# Fitting a minibinder to a sugar transporter's IIB subunit

The surface our binder covers is mostly helical: a strip of leucines and phenylalanines, edged by loops and several arginines. It belongs to subunit IIB of a PTS mannose/fructose/sorbose transporter from Thermodesulfobacteriota. Nothing here is measured in a lab; all structures and binding effects are computed predictions.

The target sequence: MSVVLARVDNRLVHGQVLETWVPHVRADLIVVVGEAESRDPFRRSLFEALSTPRLRVEVVRPEEAGRAVTRDPARRILVLFPDVEAAWEAFRAGLRFDRLNLGNVHPREGGRPVSRTVYLTDEDLEELRGLVAAGVELDVRAVPSDPAPPPETVLGAGGRPG

The starting binder, 94 residues long: DDERLSREEREWLEIYRAAIRDAYRRRARRRRRRRRRDDRRDRRRRRRRARDEGAPGGISLDDVIDAIREKARRRGISDEDAEEMIRQFRRYFR

The predicted pose of the binder on its target:
Amino acid sequence: MSVVLARVDNRLVHGQVLETWVPHVRADLIVVVGEAESRDPFRRSLFEALSTPRLRVEVVRPEEAGRAVTRDPARRILVLFPDVEAAWEAFRAGLRFDRLNLGNVHPREGGRPVSRTVYLTDEDLEELRGLVAAGVELDVRAVPSDPAPPPETVLGAGGRPG
Amino acid sequence: DDERLSREEREWLEIYRAAIRDAYRRRARRRRRRRRRDDRRDRRRRRRRARDEGAPGGISLDDVIDAIREKARRRGISDEDAEEMIRQFRRYFR
């Protein structure tokens, strides 16, 4: 529908997103989906200040994301999540997307590297399996020009791709 | 909610907002200048990419940082404090 990219990126709106992904998918709206980000008025105001006449930026809670992306069906929307949990929560609350890009997920205890920029815990993998069971495709490109590994390498047998 | 921000946070936010807008203006100007210079070398490839991308291009965070430093100086903010503002900005957009 309106979501042209759904991306997990712990840095959210940063230079790589603005310089490569936004032009690549021709997004005209960024929806940042995060409970903590929505409750931080300084961060919210700063992300929203990135808005221009050609690109709006909004910050919403996970349960609001579905309404935010359907409110304006002509928009080309880039959805950003700070982590896999936010993506899963938004999906359970009604947000729909066909593909989830895992662009930047920082190392945490128990996390395993899946790409140069993506580390996934067992909890992350369980949530991602839920998304895949619902028909969502995964990729781990950090930038649009990166090669996309086959989806099975992200989850692997027991969650141990490459 | 602006009402939940301290006076210092509001002042920093005002500077960041102005710097972001200046960075968009600077990037648009540089893209026009680069297109004119690069027209002699690689015009076809660049026009195709610009047309395919839709928007005039992304923001350069280095340009925002330069603008923060300039605007802080104009407001009488010390170089030391301006660099702290830049460090905090980087934390949000790194």
């Amino acid at each position: 529908m309106s979501v042209v990219l759904a991306r997990v990126d712990n840095r959210l709106v940063h230079g790589q997103v603005l310089e490569t992904w936004v032009p690549h998918v021709r997004a005209d709206l960024i929806v940042v989906v995060g409970e903590a980000e929505s409750r931080d008025p300084f961060r919210r105001s700063l992300f929203e200040a990135l808005s221009t006449p050609r690109l709006r930026v909004e910050v919403v809670r996970p349960e609001e994301a579905g309404r935010a992306v359907t409110r304006d069906p002509a928009r080309r929307i880039l959805v950003l999540f700070p982590d896999v949990e936010a993506a899963w929560e938004a999906f359970r609350a009604g947000l729909r997307f066909d593909r989830l890009n895992l662009g930047n997920v920082h190392p945490r205890e128990g996390g395993r590297p899946v790409s140069r920029t993506v580390y996934l815990t067992d909890e992350d993998l369980e949530e991602l399996r839920g998304l895949v069971a619902a028909g969502v495709e995964l990729d781990v490109r950090a930038v649009p020009s990166d090669p996309a590994p086959p989806p099975e390498t992200v989850l692997g047998a027991g969650g141990r791709p490459g | 909610d602006d009402e939940r921000l301290s006076r210092e946070e509001r002042e920093w936010l005002e500077i960041y907002r102005a710097a972001i807008r200046d960075a968009y203006r600077r990037r648009a100007r540089r893209r026009r200048r680069r297109r004119r210079r690069d027209d002699r070398r690689d015009r076809r490839r660049r026009r195709r990419r610009a047309r395919d991308e839709g928007a005039p291009g992304g923001i350069s965070l280095d340009d925002v940082i330069d603008a923060i430093r300039e605007k802080a100086r104009r407001r009488g903010i010390s170089d030391e404090d301006a660099e702290e503002m830049i460090r905090q900005f980087r934390r949000y957009f790194r």

The binder lays its first helix along target F42, S45, L46, A49 and L50, while the end of its third helix reaches toward target V13 and F47. Each round mutates the parent, meaning the best design so far, and is judged against it.

## Round 1: D1N + D2P + E53Q + A55H

Do these mutations help or hurt? Neither, by the prediction, so the parent stays.

All four sit in binder loops. D1 and D2 only graze target P41 and S45, and their replacements make no lasting contact. Position 53 is free before and after. H55 trades a brush with target R54 for packing on target P23, but these peripheral changes add up to little.

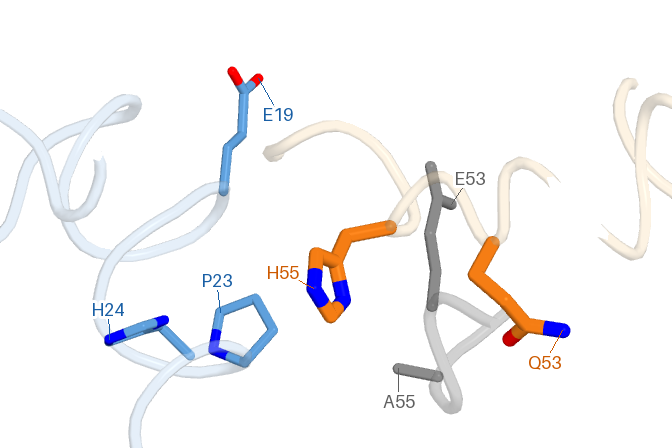
A55H and E53Q near target E19, P23 and H24, with the old binder laid onto the new pose: old side chains gray, new ones orange, target residues blue. These views use one predicted model apiece and draw its polar contacts as dashes; the description keeps to bonds found in a majority of the models.

## Round 2: D1V + L61R + F93A + R94L

Is this set expected to raise or lower affinity? It is expected to do neither, and the parent stays.

Binder F93 packs against target V13, L46, F47 and L50, whereas the small A93 keeps only L46. In helix 2, R61 gives up leucine's contacts with target H14 and G15 and sits near the like-charged target R11. V1 remains marginal.

The pose shifts, though. Binder L94 loses the backbone hydrogen bond to target R11, but packs on L50 and pairs its backbone with V13. It may be partly standing in for the missing ring.

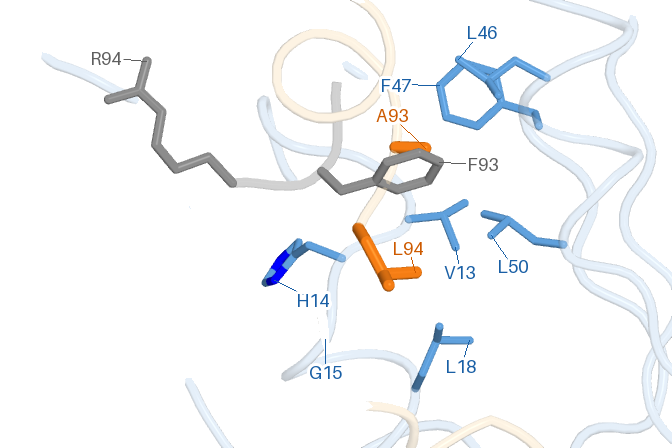
F93A and R94L beside target V13, L46, F47 and L50.

## Round 3: L5I + I20Y + G54T + A55G

Does this combination loosen the binder's hold? Yes, the predicted hold is weaker, and we keep the parent.

The variant cannot be placed reliably, so only the old contacts offer clues. Binder L5 rests on target P41 and F42, and I20 on target L50, while binder positions 54 and 55 hardly engage. Tyrosine may be too bulky at 20, or isoleucine the wrong shape at 5, but the round cannot separate them.

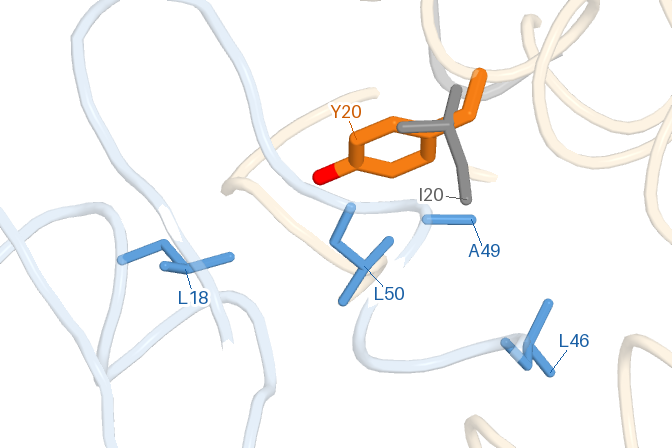
I20Y with target L18, L46, A49 and L50.

## Round 4: Y16L + R17A + Y24F + E53K

If we make these changes, do we lose affinity? Yes, predicted affinity falls, so none is kept.

No dependable pose emerges. In the parent's first helix, Y16 covers target F42 and L46, R17 lies against target A49, and Y24 hydrogen-bonds to the backbone of target L50. Shortening the first two and removing the hydroxyl from the third plausibly thins the whole helical face. Binder E53 has no steady contact to lose.

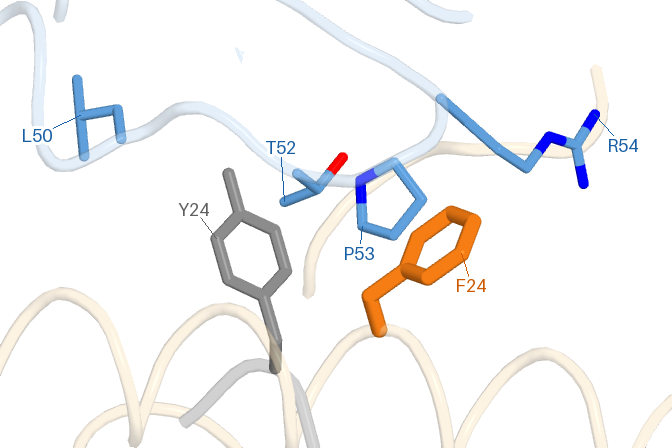
Y24F near target L50, T52, P53 and R54.

## Round 5: R27Y + Y92Q

Any binding benefit from this pair? Yes, a predicted benefit, and this becomes the parent.

In helix 3, binder Y92 packs on target F42, R43 and L46. Glutamine keeps L46, adds F47, and hydrogen-bonds to R43 and to the backbone of target R11 and V13. Its amide can both donate and accept hydrogen bonds, which suits the polar rim of a greasy patch. Binder I20 also picks up target A49.

Position 27 makes no steady contact either way, so Y92Q is the likelier cause, although it is not tested alone.

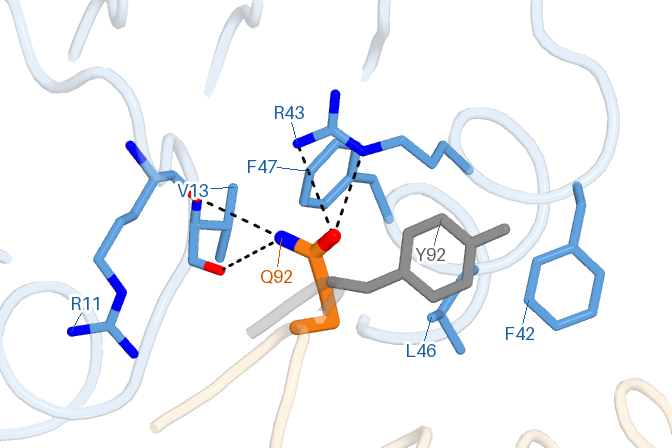
Y92Q among target R11, V13, F42, R43, L46 and F47.

## Round 6: L5S

Does L5S help or hurt? It hurts the prediction badly, and the leucine stays.

With just one mutation, the blame is clear. Binder L5 covers target P41 and F42 from the N-terminal loop, and with small, polar serine there the complex has no trustworthy pose. These two rings probably need a well-fitting hydrophobic partner. Round 3's isoleucine also fares poorly, though amid other changes.

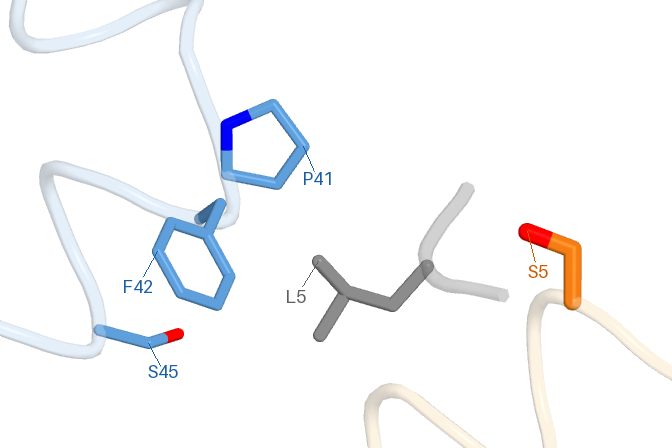
L5S by target P41, F42 and S45, with the variant laid onto the earlier design's pose.

## Round 7: R17Y + R31Y + P56Y + F93D

Should we expect these to enhance or reduce affinity? Expect a large reduction; the parent stands.

The binder's placement becomes uncertain. F93D is a natural suspect, since it puts a carboxylate where a ring meets target V13, L46, F47 and L50, and burying a charge is costly. But tyrosines also replace binder R17, on target A49, and P56, which in this parent touches target R26, A27, D28 and R54. Any relief from removing binder R31's charge near target R54 is hidden.

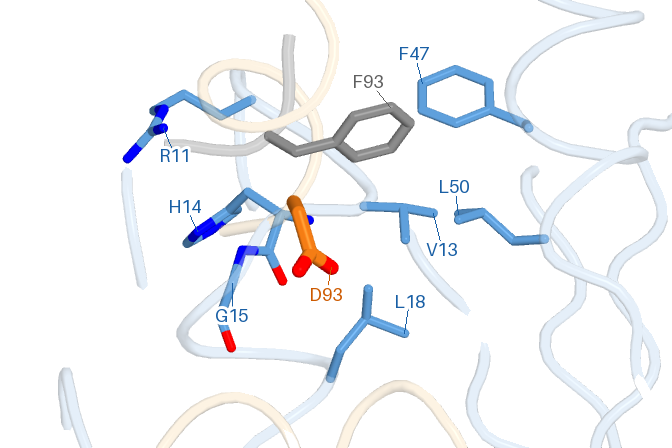
F93D near target V13, F47 and L50, with the variant laid onto the earlier design's pose.

## Round 8: D1E + I20L + E53M + I59Q

Does the binder hold on less well with these? Yes, the modelled hold is far weaker, and we discard them.

In the parent, binder D1 forms a salt bridge with target R44, and I20 packs on target A49 and L50. Binder E53 and I59 contribute little contact. The changes at 1 and 20 are chemically mild, and without a credible new pose the contacts don't explain so large a drop.

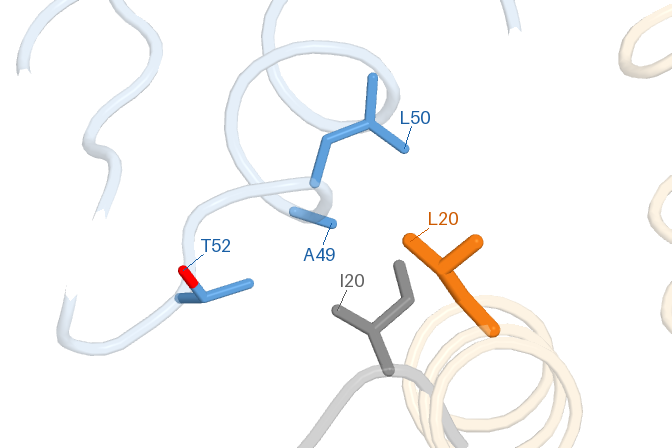
I20L beside target A49, L50 and T52.

## Round 9: D52K + E53D + F93I + R94S

Do we give up affinity here? No, predicted affinity is about level, and the parent is unchanged.

Binder I93 still packs on target L46, F47 and L50, though it loses V13 and a backbone hydrogen bond with G15. S94 drops the hydrogen bond to target R11, and binder P56 leaves target R54. Binder positions 52 and 53 stay out of contact. A nonpolar side chain seems sufficient at 93, even without a ring.

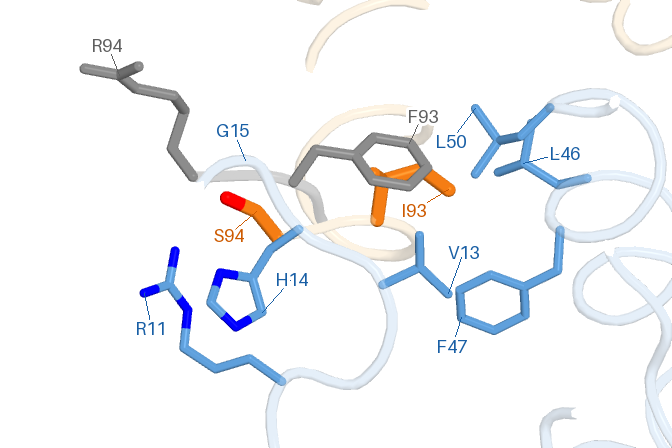
F93I and R94S with target R11, V13, L46, F47 and L50.

## Round 10: P56G + L61K

Is there anything to gain from this pair? No, it is predicted to be a serious liability, so we leave it behind.

No firm binding mode is found. Glycine may loosen the binder loop that P56 holds against the target, and lysine puts a charge where binder L61 touches target G15. Arginine at 61 is tolerated within round 2's set, however, so charge alone is an incomplete explanation.

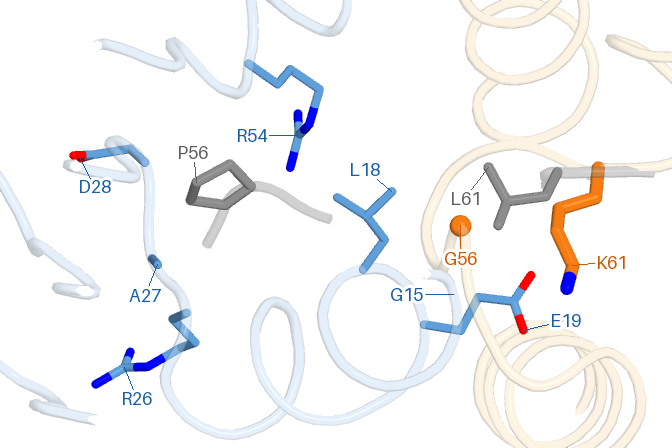
P56G and L61K near target G15, R26, A27, D28 and R54, with the variant laid onto the earlier design's pose.

## Round 11: D1S + L13M + D79P + R94F

Do these four help or hurt? They help, according to the prediction, and give us a new parent.

Binder M13 covers the same target F42, S45 and L46 as leucine, perhaps fitting better through its flexibility. Binder D2 gains a hydrogen bond to target S45, and Y16 gains packing on target F42.

Meanwhile S1 loses the salt bridge with target R44, F94 only skims target R11, and P79 makes no steady contact. The gain belongs to the set, but neither of the lost polar contacts looks essential.

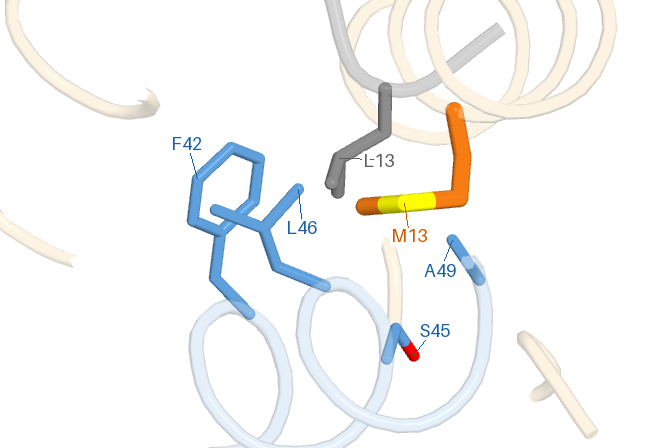
L13M against target F42, S45, L46 and A49.

## Round 12: I59V

Is I59V expected to strengthen or weaken binding? It is expected to strengthen it, and is carried forward.

Binder I59, in a loop, just brushes target L18 and E19, and the shorter valine has no steady contact at all. The new packing appears elsewhere, between binder Y24 and target P53. The effect is probably indirect, with a smaller loop residue letting helix 1 settle differently.

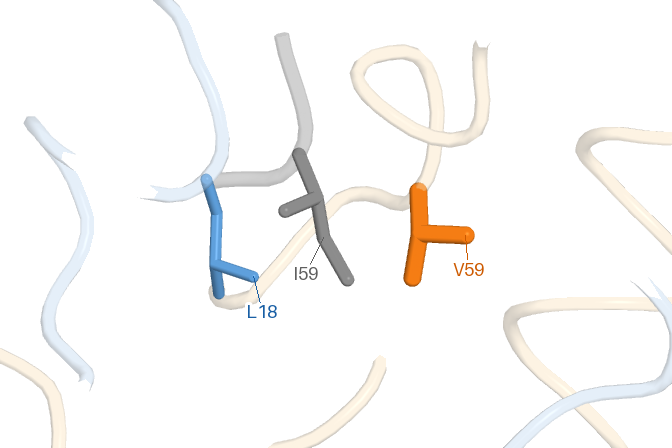
I59V near target L18.

## Round 13: I20T + E53L + G58P + Q88V

Do these mutations weaken the grip? No, the predicted grip is firmer, and this is the next parent.

Threonine keeps isoleucine's branched shape and its packing on target L50, and adds a hydrogen bond to the backbone of target A49. Binder P58 reaches target L55, while V88 turns a glancing contact into packing on target F42. Binder L61 and F89 also close onto L50, and L53 touches nothing steadily.

Better coverage of the hydrophobic strip is a plausible reason, though no single mutation can claim it.

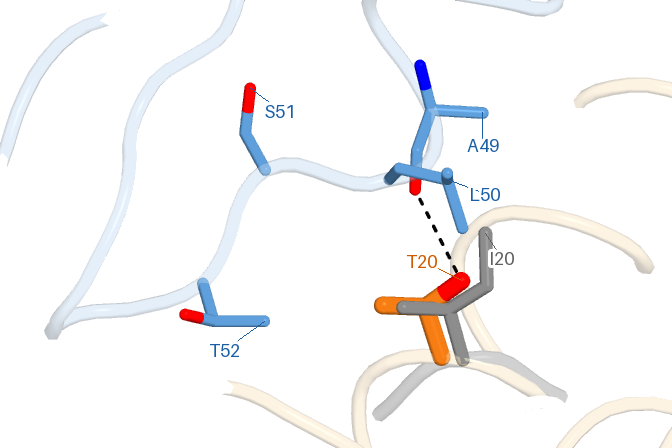
I20T with target A49, L50, S51 and T52.

## Round 14: R4V + Y27R + A55R + F93E

Does this set cost us affinity? Yes, predicted affinity falls steeply, and we keep the parent.

The pose is unresolved. As in round 7, an acid replaces binder F93 among the target's hydrophobic side chains, which strengthens that suspicion. Other explanations remain: binder R4 packs on target P41, and the new arginine at 27 could repel target R54. Binder A55 has only a faint contact with target P23.

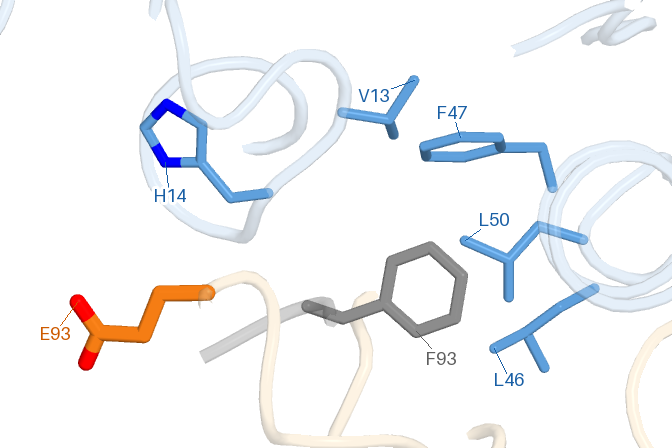
F93E near target V13, L46, F47 and L50, with the variant laid onto the earlier design's pose.

## Round 15: R34E + P56A

Any benefit from these two? No predicted benefit and no harm, so the parent stays.

Binder position 34 makes no steady target contact with either charge. In this parent P56 only grazes target P23, and alanine does the same. Proline is evidently dispensable here, although the loop's contacts differ from those in rounds 7 and 10.

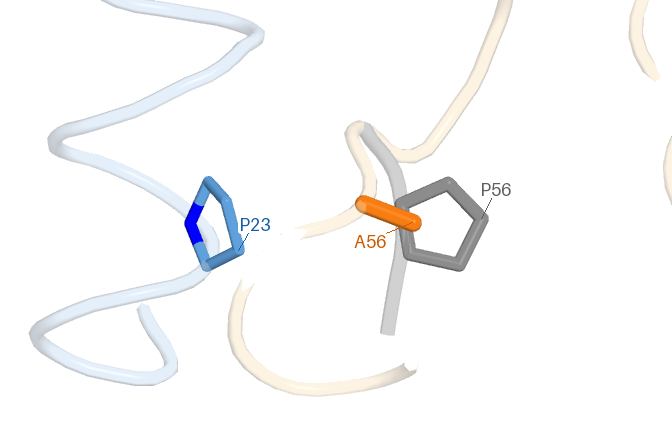
P56A beside target P23.

## Round 16: E9P

Does E9P help or hurt? It is predicted to hurt a great deal, and is dropped.

Binder E9 packs on target F42 from early in helix 1, and the proline variant has no convincing pose. Proline lacks a backbone NH and may distort the helix, besides removing the long side chain that lies against F42.

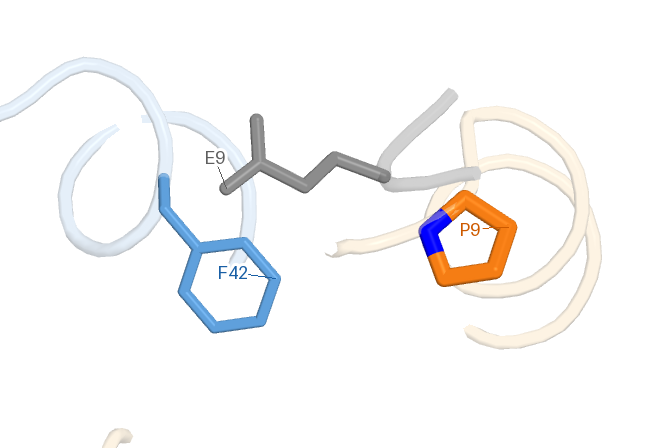
E9P by target F42, with the variant laid onto the earlier design's pose.

## What this target wants

The best design is round 13's, which combines the mutations of rounds 5, 11, 12 and 13. It is predicted to bind far better than the start, with a confidently modelled interface.

Its sequence: SDERLSREEREWMEIYRAATRDAYRRYARRRRRRRRRDDRRDRRRRRRRARDLGAPGPVSLDDVIDAIREKARRRGISPEDAEEMIRVFRRQFF

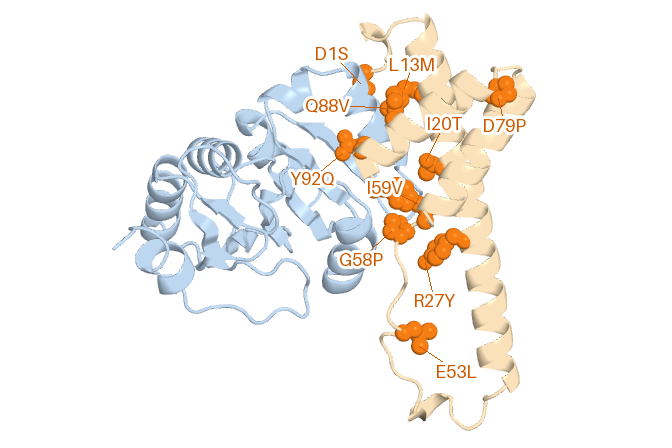
The final complex, target pale blue and binder pale orange, with side chains that differ from the start as orange spheres.

The predictions favor broad cover over target F42, L46, F47 and L50. Binder L5, E9, W12, M13 and V88 surround F42, with leucine at 5 especially well supported. Binder M13 and Y16 cover L46, L61 and F89 meet L50, and Y24 lies along the target's T52 to R54 loop. Position 93 appears to need a nonpolar side chain, with phenylalanine retained and isoleucine tolerated.

At the rim, they favor neutral hydrogen-bonding side chains: binder Q92 toward target R43, and T20 toward the backbone of target A49. Both arrive alongside other mutations, so their individual value is inferred. In the loop, valine beats isoleucine at 59, while binder positions 1, 53 and 94 accept varied residues.

The clearest things to avoid are serine at 5 and proline at 9. On evidence from combined mutations, the predictions also disfavor acids at 93, leucine or tyrosine at 20, and trimming binder Y16, R17 and Y24 together.